# Fitting a helical minibinder to the loops of a bacterial nicotinamidase

How do you grip a surface made mostly of loops? This site on a bacterial nicotinamidase is rich in glycine and proline, with hydrophobic side chains scattered among several glutamates. A binder has to cover the greasy patches without leaving backbone groups or charges buried and unpaired.

Target sequence: MAIMDLDHTTDILGIVDVQPTFMPGGELPVAEGDAVVPVINRLLAGPFRHAFATQDWHPPGHSSFASSHPGRQPFETVRMPYGPQTLWPDHGIQGSPGAALHPGLAQARIELIIRKGFDPEIDSYSTFFENDRTTSTGLHGWLQARGVRRIFLTGLATDYCVAWSAEDAVRLGYRVTVIEDACRGIGLPAEGGTTIDAARRRLAGMGVEFTASSAFV

Starting binder, 71 residues: MKKTTLELALEFLKEFEKKHPGAMKDAIKAIEEAYKNGELSEEELIEIARQKILYIKYKFGVDYREFFKKQ

The predicted pose of the binder on its target:
Amino acid sequence: MAIMDLDHTTDILGIVDVQPTFMPGGELPVAEGDAVVPVINRLLAGPFRHAFATQDWHPPGHSSFASSHPGRQPFETVRMPYGPQTLWPDHGIQGSPGAALHPGLAQARIELIIRKGFDPEIDSYSTFFENDRTTSTGLHGWLQARGVRRIFLTGLATDYCVAWSAEDAVRLGYRVTVIEDACRGIGLPAEGGTTIDAARRRLAGMGVEFTASSAFV
Amino acid sequence: MKKTTLELALEFLKEFEKKHPGAMKDAIKAIEEAYKNGELSEEELIEIARQKILYIKYKFGVDYREFFKKQ
């Protein structure tokens, strides 16, 4: 049942970090992260004419890895020149199977792939900016060149890269919709539930819309 | 009264500690003492607790969201 009407010239599907490194069995897993793949494939098969994807794409020894900081453990926070940075397990290593787009993803339908976190000194959560909040990934320029006005976000993780991307997109002037069942999140303790719930409330307060894949085909 | 974020995080760490004696004992003690003594802000302590929750998921495969649902 197709309920939502899409404008094929201004509407695009965004597929955030759907990579084995972020799935069960990966280096930095999101619970049920692989469950987004069939949902995204259904969206690609029918309602959406245009799509982009992103990959975490880190050189070995990336400054966001705990292994790059002697005496530090994963998930500790350190100060970088651009501000606080959580240190992660090694993940998304350039050219590795974990950094590839998930092999089950309908990749033929993806027009642009943005590789982020490529600079060894700067991590990247948002699809639009590196974590210094000023270095562009190039996505905005590409979207502007194509006349995109509305972005539908999917992928991993709801409360991290997806949420950061949604905030940046709203601030850049896009209408933003998160397709919730096509996302999976980490879900740490937060006021009123988890960081997934907190991200939803914050994003809704910014005008971000939320829907399910059932609103399409 | 609703539990604060820090109370929720500590509840999880304490329940995990029961099942894995010694794993989080020092972290729980350090967080509770720092809060009682005003040594760190509640926001700083929440972040430390979240770091431990991520570590637990990474090292033991125990997910905060699922822990209380499927006991």

All structures and binding outcomes here were computed, and none was measured in an experiment.

In the starting model, binder helix 1 touched target Pro189 through Glu191, and helix 3 spanned target Phe75 and Leu188. Helix 4 lay along the target stretch from Gly185 to Ile196. A script chose the substitutions and applied them to the best design so far, called the baseline.

## 1. Thr5Phe and Asp63Met

Predicted affinity was far lower with Thr5Phe and Asp63Met. Binder Thr5 had rested against target Pro189 and Ala190 and hydrogen-bonded to the Glu191 backbone, while Asp63, in a binder loop, only grazed target Ala31 and Ile186. Phenylalanine cannot make that hydrogen bond, but the variant could not be placed reliably on the target, so the cause remained unclear. The starting design stayed as the baseline.

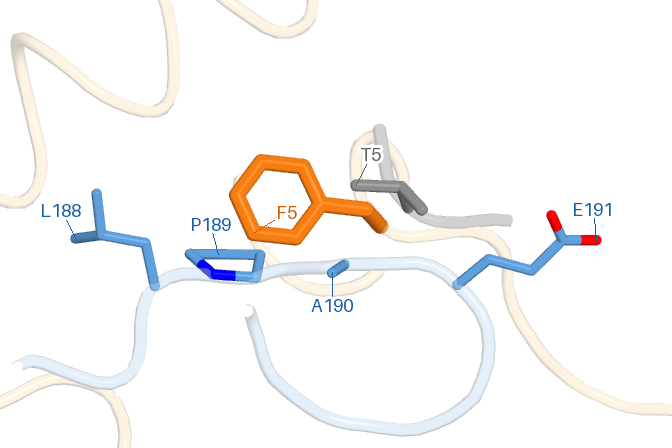
Thr5Phe laid onto the earlier design's pose, with the old side chain gray, the new one orange and target Leu188 through Glu191 blue. Throughout, dashed lines are the polar contacts of just the one model drawn; the text counts only contacts that most of the models share.

## 2. Glu42Arg and Leu54Phe

Glu42Arg and Leu54Phe, both in helix 3, made the modelled interaction stronger and were carried forward. Binder Leu54 had touched target Phe75 and Leu188. Phenylalanine kept both and also reached Trp88 and Ile186. Position 42 had no lasting contact before or after, so fuller coverage of this hydrophobic patch is the likelier explanation, though the substitutions were not separated. Elsewhere, binder Lys57 traded its hydrogen bond to the target Pro29 backbone for contact with Ile186, and binder Phe68 met target Gly193.

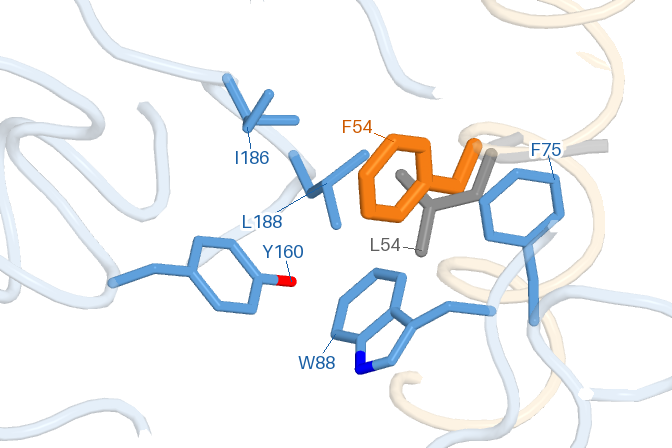
Leu54Phe among target Phe75, Trp88, Tyr160, Ile186 and Leu188.

## 3. Ile46Thr and Arg50Lys

Ile46Thr with Arg50Lys was expected to reduce affinity sharply, and neither was kept. In binder helix 3, Arg50 had lain against target Leu188 and Pro189 and hydrogen-bonded to the Pro189 backbone. Lysine preserved the charge but retained only the packing against Pro189, suggesting that arginine's reach and hydrogen-bonding geometry mattered. Threonine at binder position 46 also lost a faint contact with target Pro189 and Glu191.

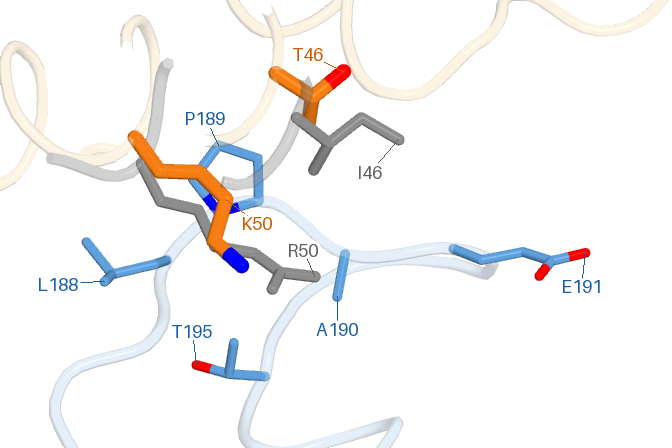
Arg50Lys and Ile46Thr beside target Leu188 through Glu191 and Thr195.

## 4. Phe54Leu, Arg65Tyr and Phe67Trp

Together, Phe54Leu, Arg65Tyr and Phe67Trp gave higher predicted affinity and became the new baseline. In binder helix 4, Arg65 had hydrogen-bonded to the target Gly185 backbone and touched Gly187 and Ile196. Tyrosine gave up the bond but covered Gly187, Thr194 and Ile196. A flat ring can lie close against glycine, which may explain the gain, although no variant isolated it.

Restoring binder Leu54 surrendered the contacts with target Trp88 and Ile186, and neither residue at binder position 67 engaged the target consistently. Binder Thr5 gained a hydrogen bond to the target Ala190 backbone, while binder Glu66 came near the like charge of target Glu32.

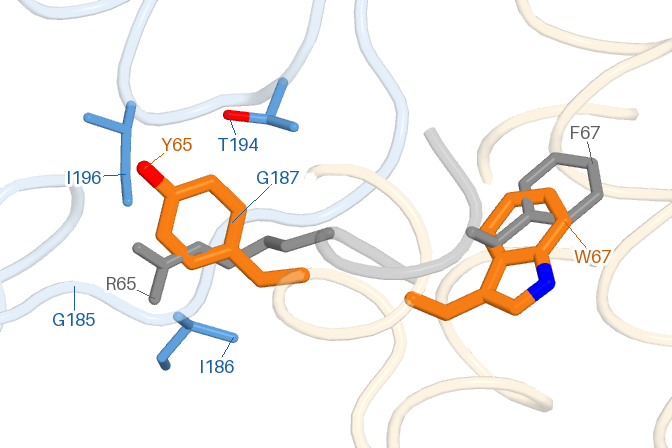
Arg65Tyr and Phe67Trp, with target Gly185 through Gly187, Thr194 and Ile196.

## 5. Leu54Val and Tyr65Phe

Leu54Val and Tyr65Phe were predicted to be very harmful and were dropped. The model found no dependable binding arrangement, leaving no new contacts to compare. Valine may have been too short to bridge target Phe75 and Leu188, or the hydroxyl of binder Tyr65 may have mattered near target Thr194 and Ile196. This pair could not distinguish those possibilities.

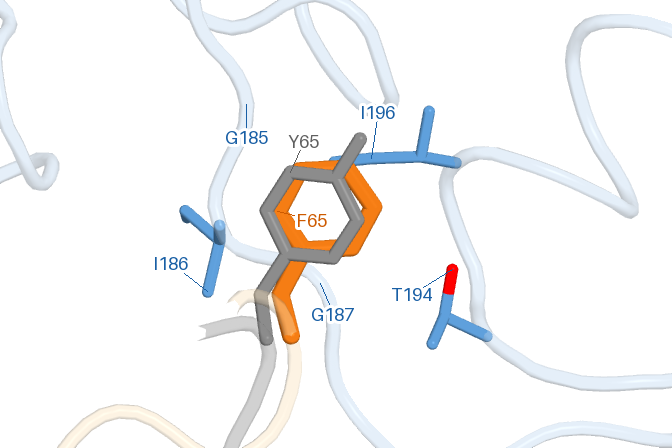
Tyr65Phe with target Gly185 through Gly187, Thr194 and Ile196.

## 6. Tyr64Trp and Tyr65Arg

The modelled interaction became much weaker with Tyr64Trp and Tyr65Arg, so the baseline held. Binder Trp64 kept tyrosine's contacts with target Leu188 and Pro189, adding Thr194 and a hydrogen bond to the Gly187 backbone. Binder Arg65, however, only skimmed the surface where the ring had lain, and binder Ala9 lost target Pro189. The new contacts apparently did not offset what was given up.

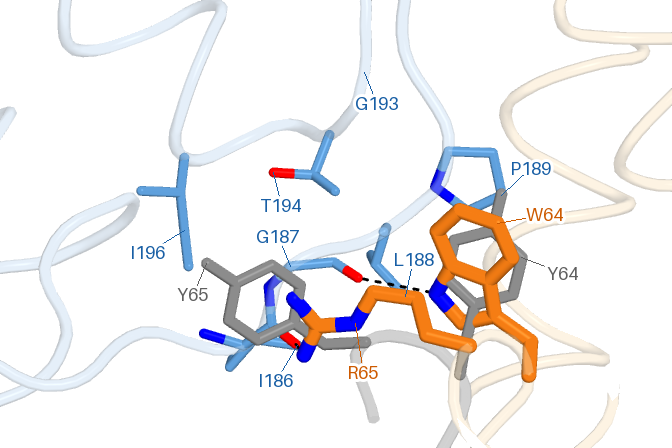
Tyr64Trp and Tyr65Arg near target Gly187, Leu188, Pro189, Thr194 and Ile196.

## 7. Arg50Met and Tyr58Trp

Arg50Met plus Tyr58Trp lowered predicted affinity greatly and was discarded. Binder Met50 still touched target Pro189 but lost Leu188 and the backbone hydrogen bond, just as lysine had. Binder Trp58 retained target Phe75 and Pro89, adding Pro74 and a bond to the Glu27 backbone.

The whole binder shifted, with its Lys52 forming a salt bridge to target Glu76 and its Thr5 no longer resting on target Pro189 and Ala190. Contacts on one side of the site seem to have come at the expense of the other.

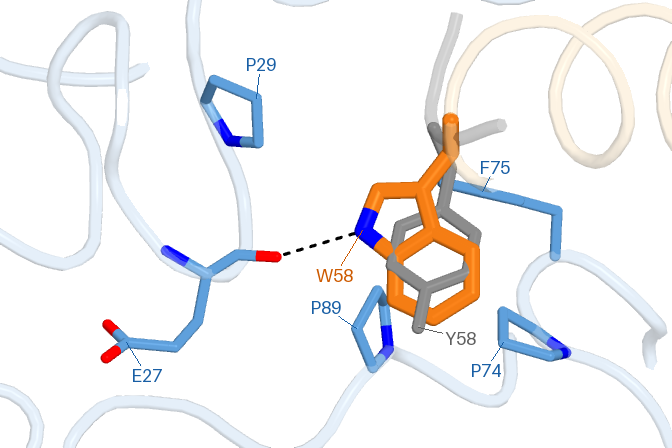
Tyr58Trp beside target Glu27, Pro29, Pro74, Phe75 and Pro89.

## 8. Thr5Val, Ala9Ile and Tyr64Trp

Combining Thr5Val, Ala9Ile and Tyr64Trp was expected to reduce affinity severely, and the baseline was unchanged. Valine resembles threonine in shape but has no hydroxyl, so binder position 5 kept its packing and lost its bonds to the target Ala190 and Glu191 backbone. Binder Ile9 touched target Pro189, as alanine had. Binder Trp64 again bonded to target Gly187, but its neighbor Tyr65 lost target Gly187 and Ile196, perhaps because the rings competed for space.

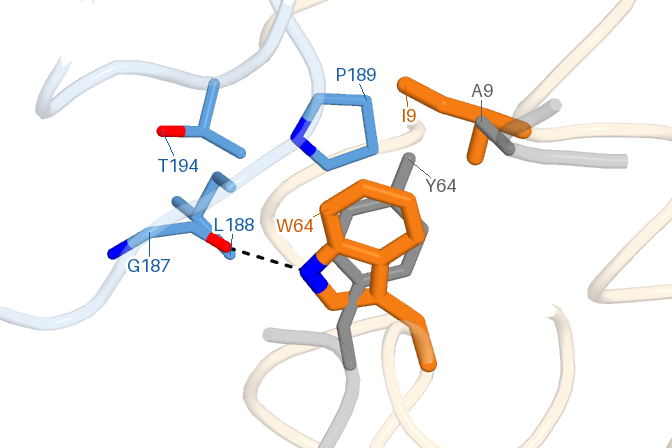
Tyr64Trp and Ala9Ile around target Gly187, Leu188, Pro189 and Thr194.

## 9. Ile53Thr and Asp63Ser

With Ile53Thr and Asp63Ser, the modelled interaction got weaker, and the variant was set aside. In binder helix 3, Ile53 had contacted target Leu188 and Pro189, whereas the smaller, more polar threonine reached only Pro189. Binder Ser63 lost aspartate's marginal contact with target Ala31 and Ile186. Reduced hydrophobic cover over target Leu188 is a plausible cause.

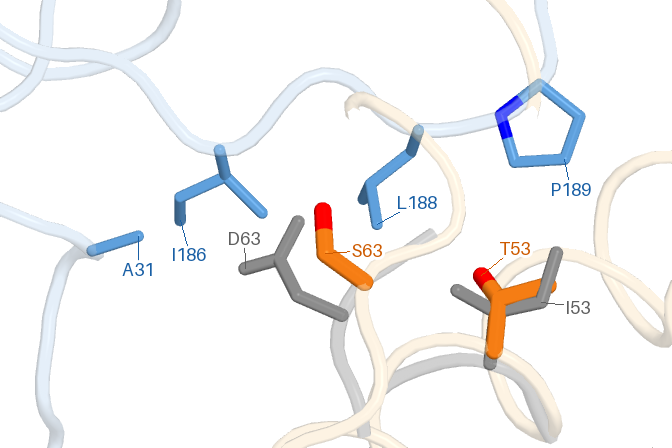
Ile53Thr and Asp63Ser with target Ala31, Ile186, Leu188 and Pro189.

## 10. Thr5Tyr and Glu66Ile

Thr5Tyr and Glu66Ile were predicted to be roughly harmless as a pair, but did not displace the baseline. Binder Tyr5 lay against target Pro189 through Glu191 without threonine's backbone hydrogen bonds. Binder Ile66 removed the negative charge near target Glu32 and touched Ala31, and binder Ile46 settled against target Pro189. A loss at position 5 may have balanced a gain at 66, or both may have been nearly neutral. Either way, a large ring could fit at position 5.

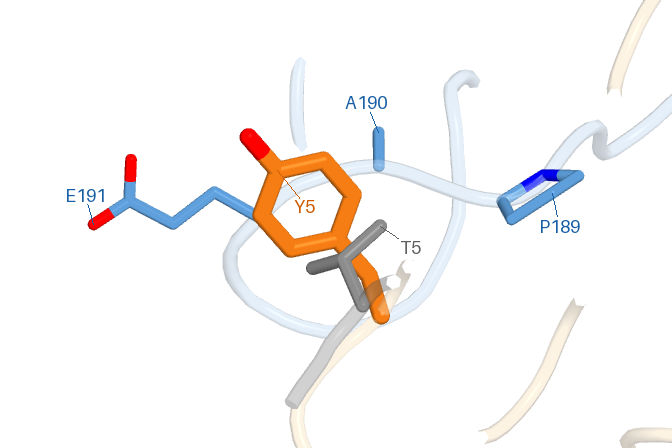
Thr5Tyr next to target Pro189, Ala190 and Glu191.

## 11. Thr5Ile, Leu10Ile and Tyr65Arg

Predicted affinity fell far below the baseline with Thr5Ile, Leu10Ile and Tyr65Arg, so none was retained. Binder Ile5 touched target Pro189 through Glu191, but its side chain could not bond to their backbone. Binder Arg65 kept target Gly187 and Ile196 and lost Thr194, while binder position 10 stayed out of regular contact. The losses at 5 and 65 could both have contributed.

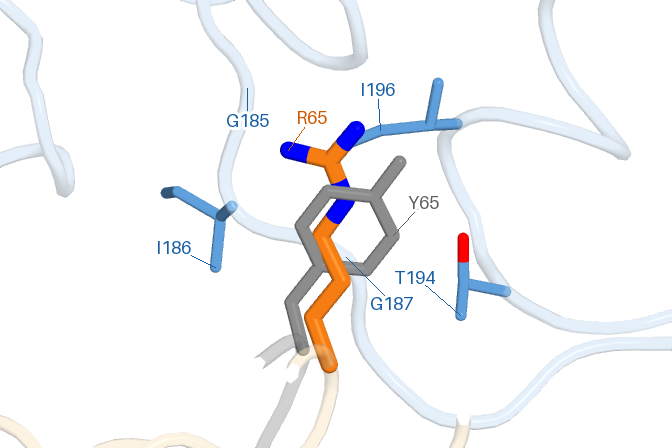
Tyr65Arg alongside target Gly185 through Gly187, Thr194 and Ile196.

## 12. Gln51Val, Ile53Phe and Lys57Tyr

The helix 3 substitutions Gln51Val, Ile53Phe and Lys57Tyr made the modelled interaction far weaker and were not adopted. Binder Val51 kept glutamine's contact with target Phe75. Binder Tyr57 reached target Ile186 and bonded to the Ala31 backbone, where lysine had made only glancing contact. However, binder Phe53 lost target Leu188, as threonine had, and binder Tyr58 lost target Pro89. Position 53 may depend on shape as well as hydrophobicity, though the contacts do not readily explain so large a drop.

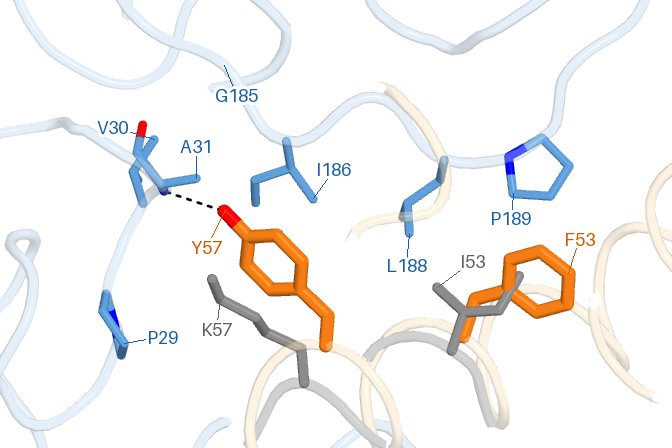
Lys57Tyr and Ile53Phe near target Pro29, Ala31, Ile186, Leu188 and Pro189.

## 13. Thr5Arg and Tyr58Leu

Thr5Arg with Tyr58Leu was predicted to be strongly harmful, leaving the baseline in place. Binder Arg5 formed a salt bridge with target Glu191 in place of threonine's backbone hydrogen bonds. An exposed salt bridge competes with water and may have been a poor trade. Binder Leu58 still touched target Phe75 and Pro89, but possibly fitted those rings less well than tyrosine did.

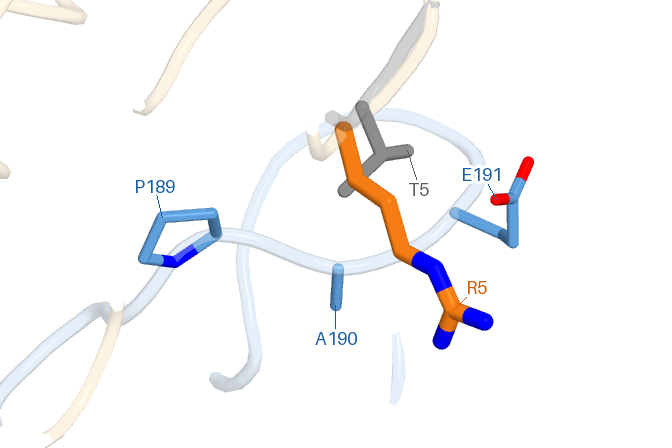
Thr5Arg beside target Pro189, Ala190 and Glu191.

## 14. Ala9Leu and Lys57Asp

Ala9Leu and Lys57Asp gave much lower predicted affinity and were rejected. Binder Leu9 still touched target Pro189, but the binder moved, and its Arg50, Ile53 and Tyr64 all lost their packing against that proline. Binder Tyr55 picked up target Gln73 and Pro74. The larger side chain at position 9 may have wedged the helices off the loop. Binder Asp57 had no persistent contact, though its negative charge may also have been unwelcome at this acidic site.

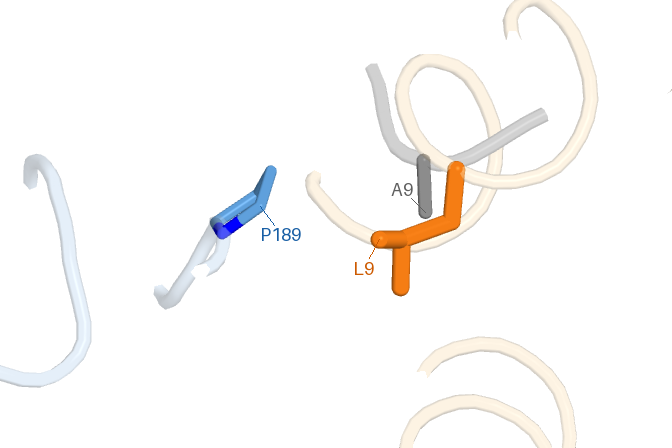
Ala9Leu next to target Pro189.

## 15. Thr5Val and Ala9Ile

Thr5Val and Ala9Ile were expected to reduce affinity heavily, and the baseline stood. Binder Val5 again lacked the backbone hydrogen bonds, and although binder Ile9 touched target Pro189, binder Arg50 lost its packing there. This helix 1 pair was therefore enough for a large predicted loss without the Tyr64Trp of variant 8. The missing hydroxyl, crowding at the proline, or both could be responsible.

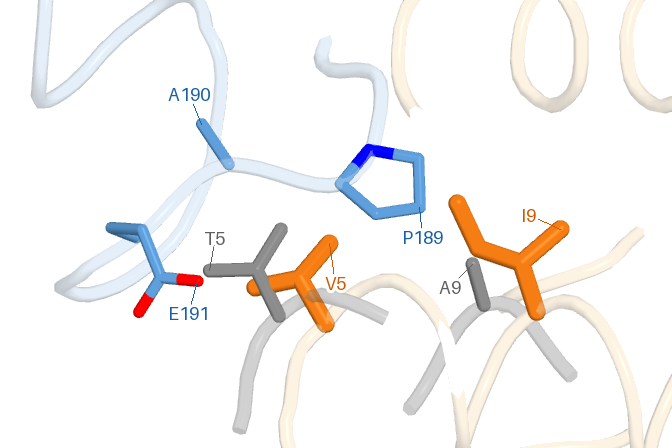
Thr5Val and Ala9Ile with target Pro189, Ala190 and Glu191.

## The resulting design and what the site favors

Variant 4 was the best design overall, with far higher predicted affinity than the start. It carried Glu42Arg, Arg65Tyr and Phe67Trp, with position 54 back at leucine. Of those three new residues, only Tyr65 made sustained contact with the target.

Final sequence: MKKTTLELALEFLKEFEKKHPGAMKDAIKAIEEAYKNGELSREELIEIARQKILYIKYKFGVDYYEWFKKQ

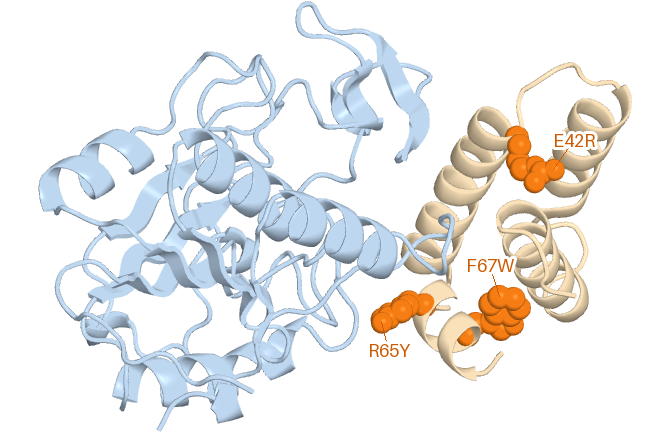
The final complex, with the target pale blue, the binder pale orange and the side chains from Glu42Arg, Arg65Tyr and Phe67Trp as orange spheres.

Because substitutions always came in groups, the preferences at single positions are inferences. The predictions favored a close fit around target Leu188 and Pro189. On the binder, that meant a small Ala9, an aliphatic Ile53, an aromatic Tyr64, and Arg50 supplying both packing and a backbone hydrogen bond. Binder Thr5 added hydrogen bonds to the adjoining target backbone, and its replacement was tolerated only as tyrosine alongside Glu66Ile.

On either side, the predictions favored hydrophobic cover: leucine or phenylalanine at binder position 54 between target Phe75 and Leu188, binder Tyr58 against target Phe75 and Pro89, and binder Tyr65 over target Gly187, Thr194 and Ile196. They argued against enlarging binder position 9, uncovering target Leu188, or swapping Arg50 for a side chain that loses its backbone bond. New hydrogen bonds and salt bridges did not raise predicted affinity when they came with a looser hold on the target stretch from Gly187 to Ile196.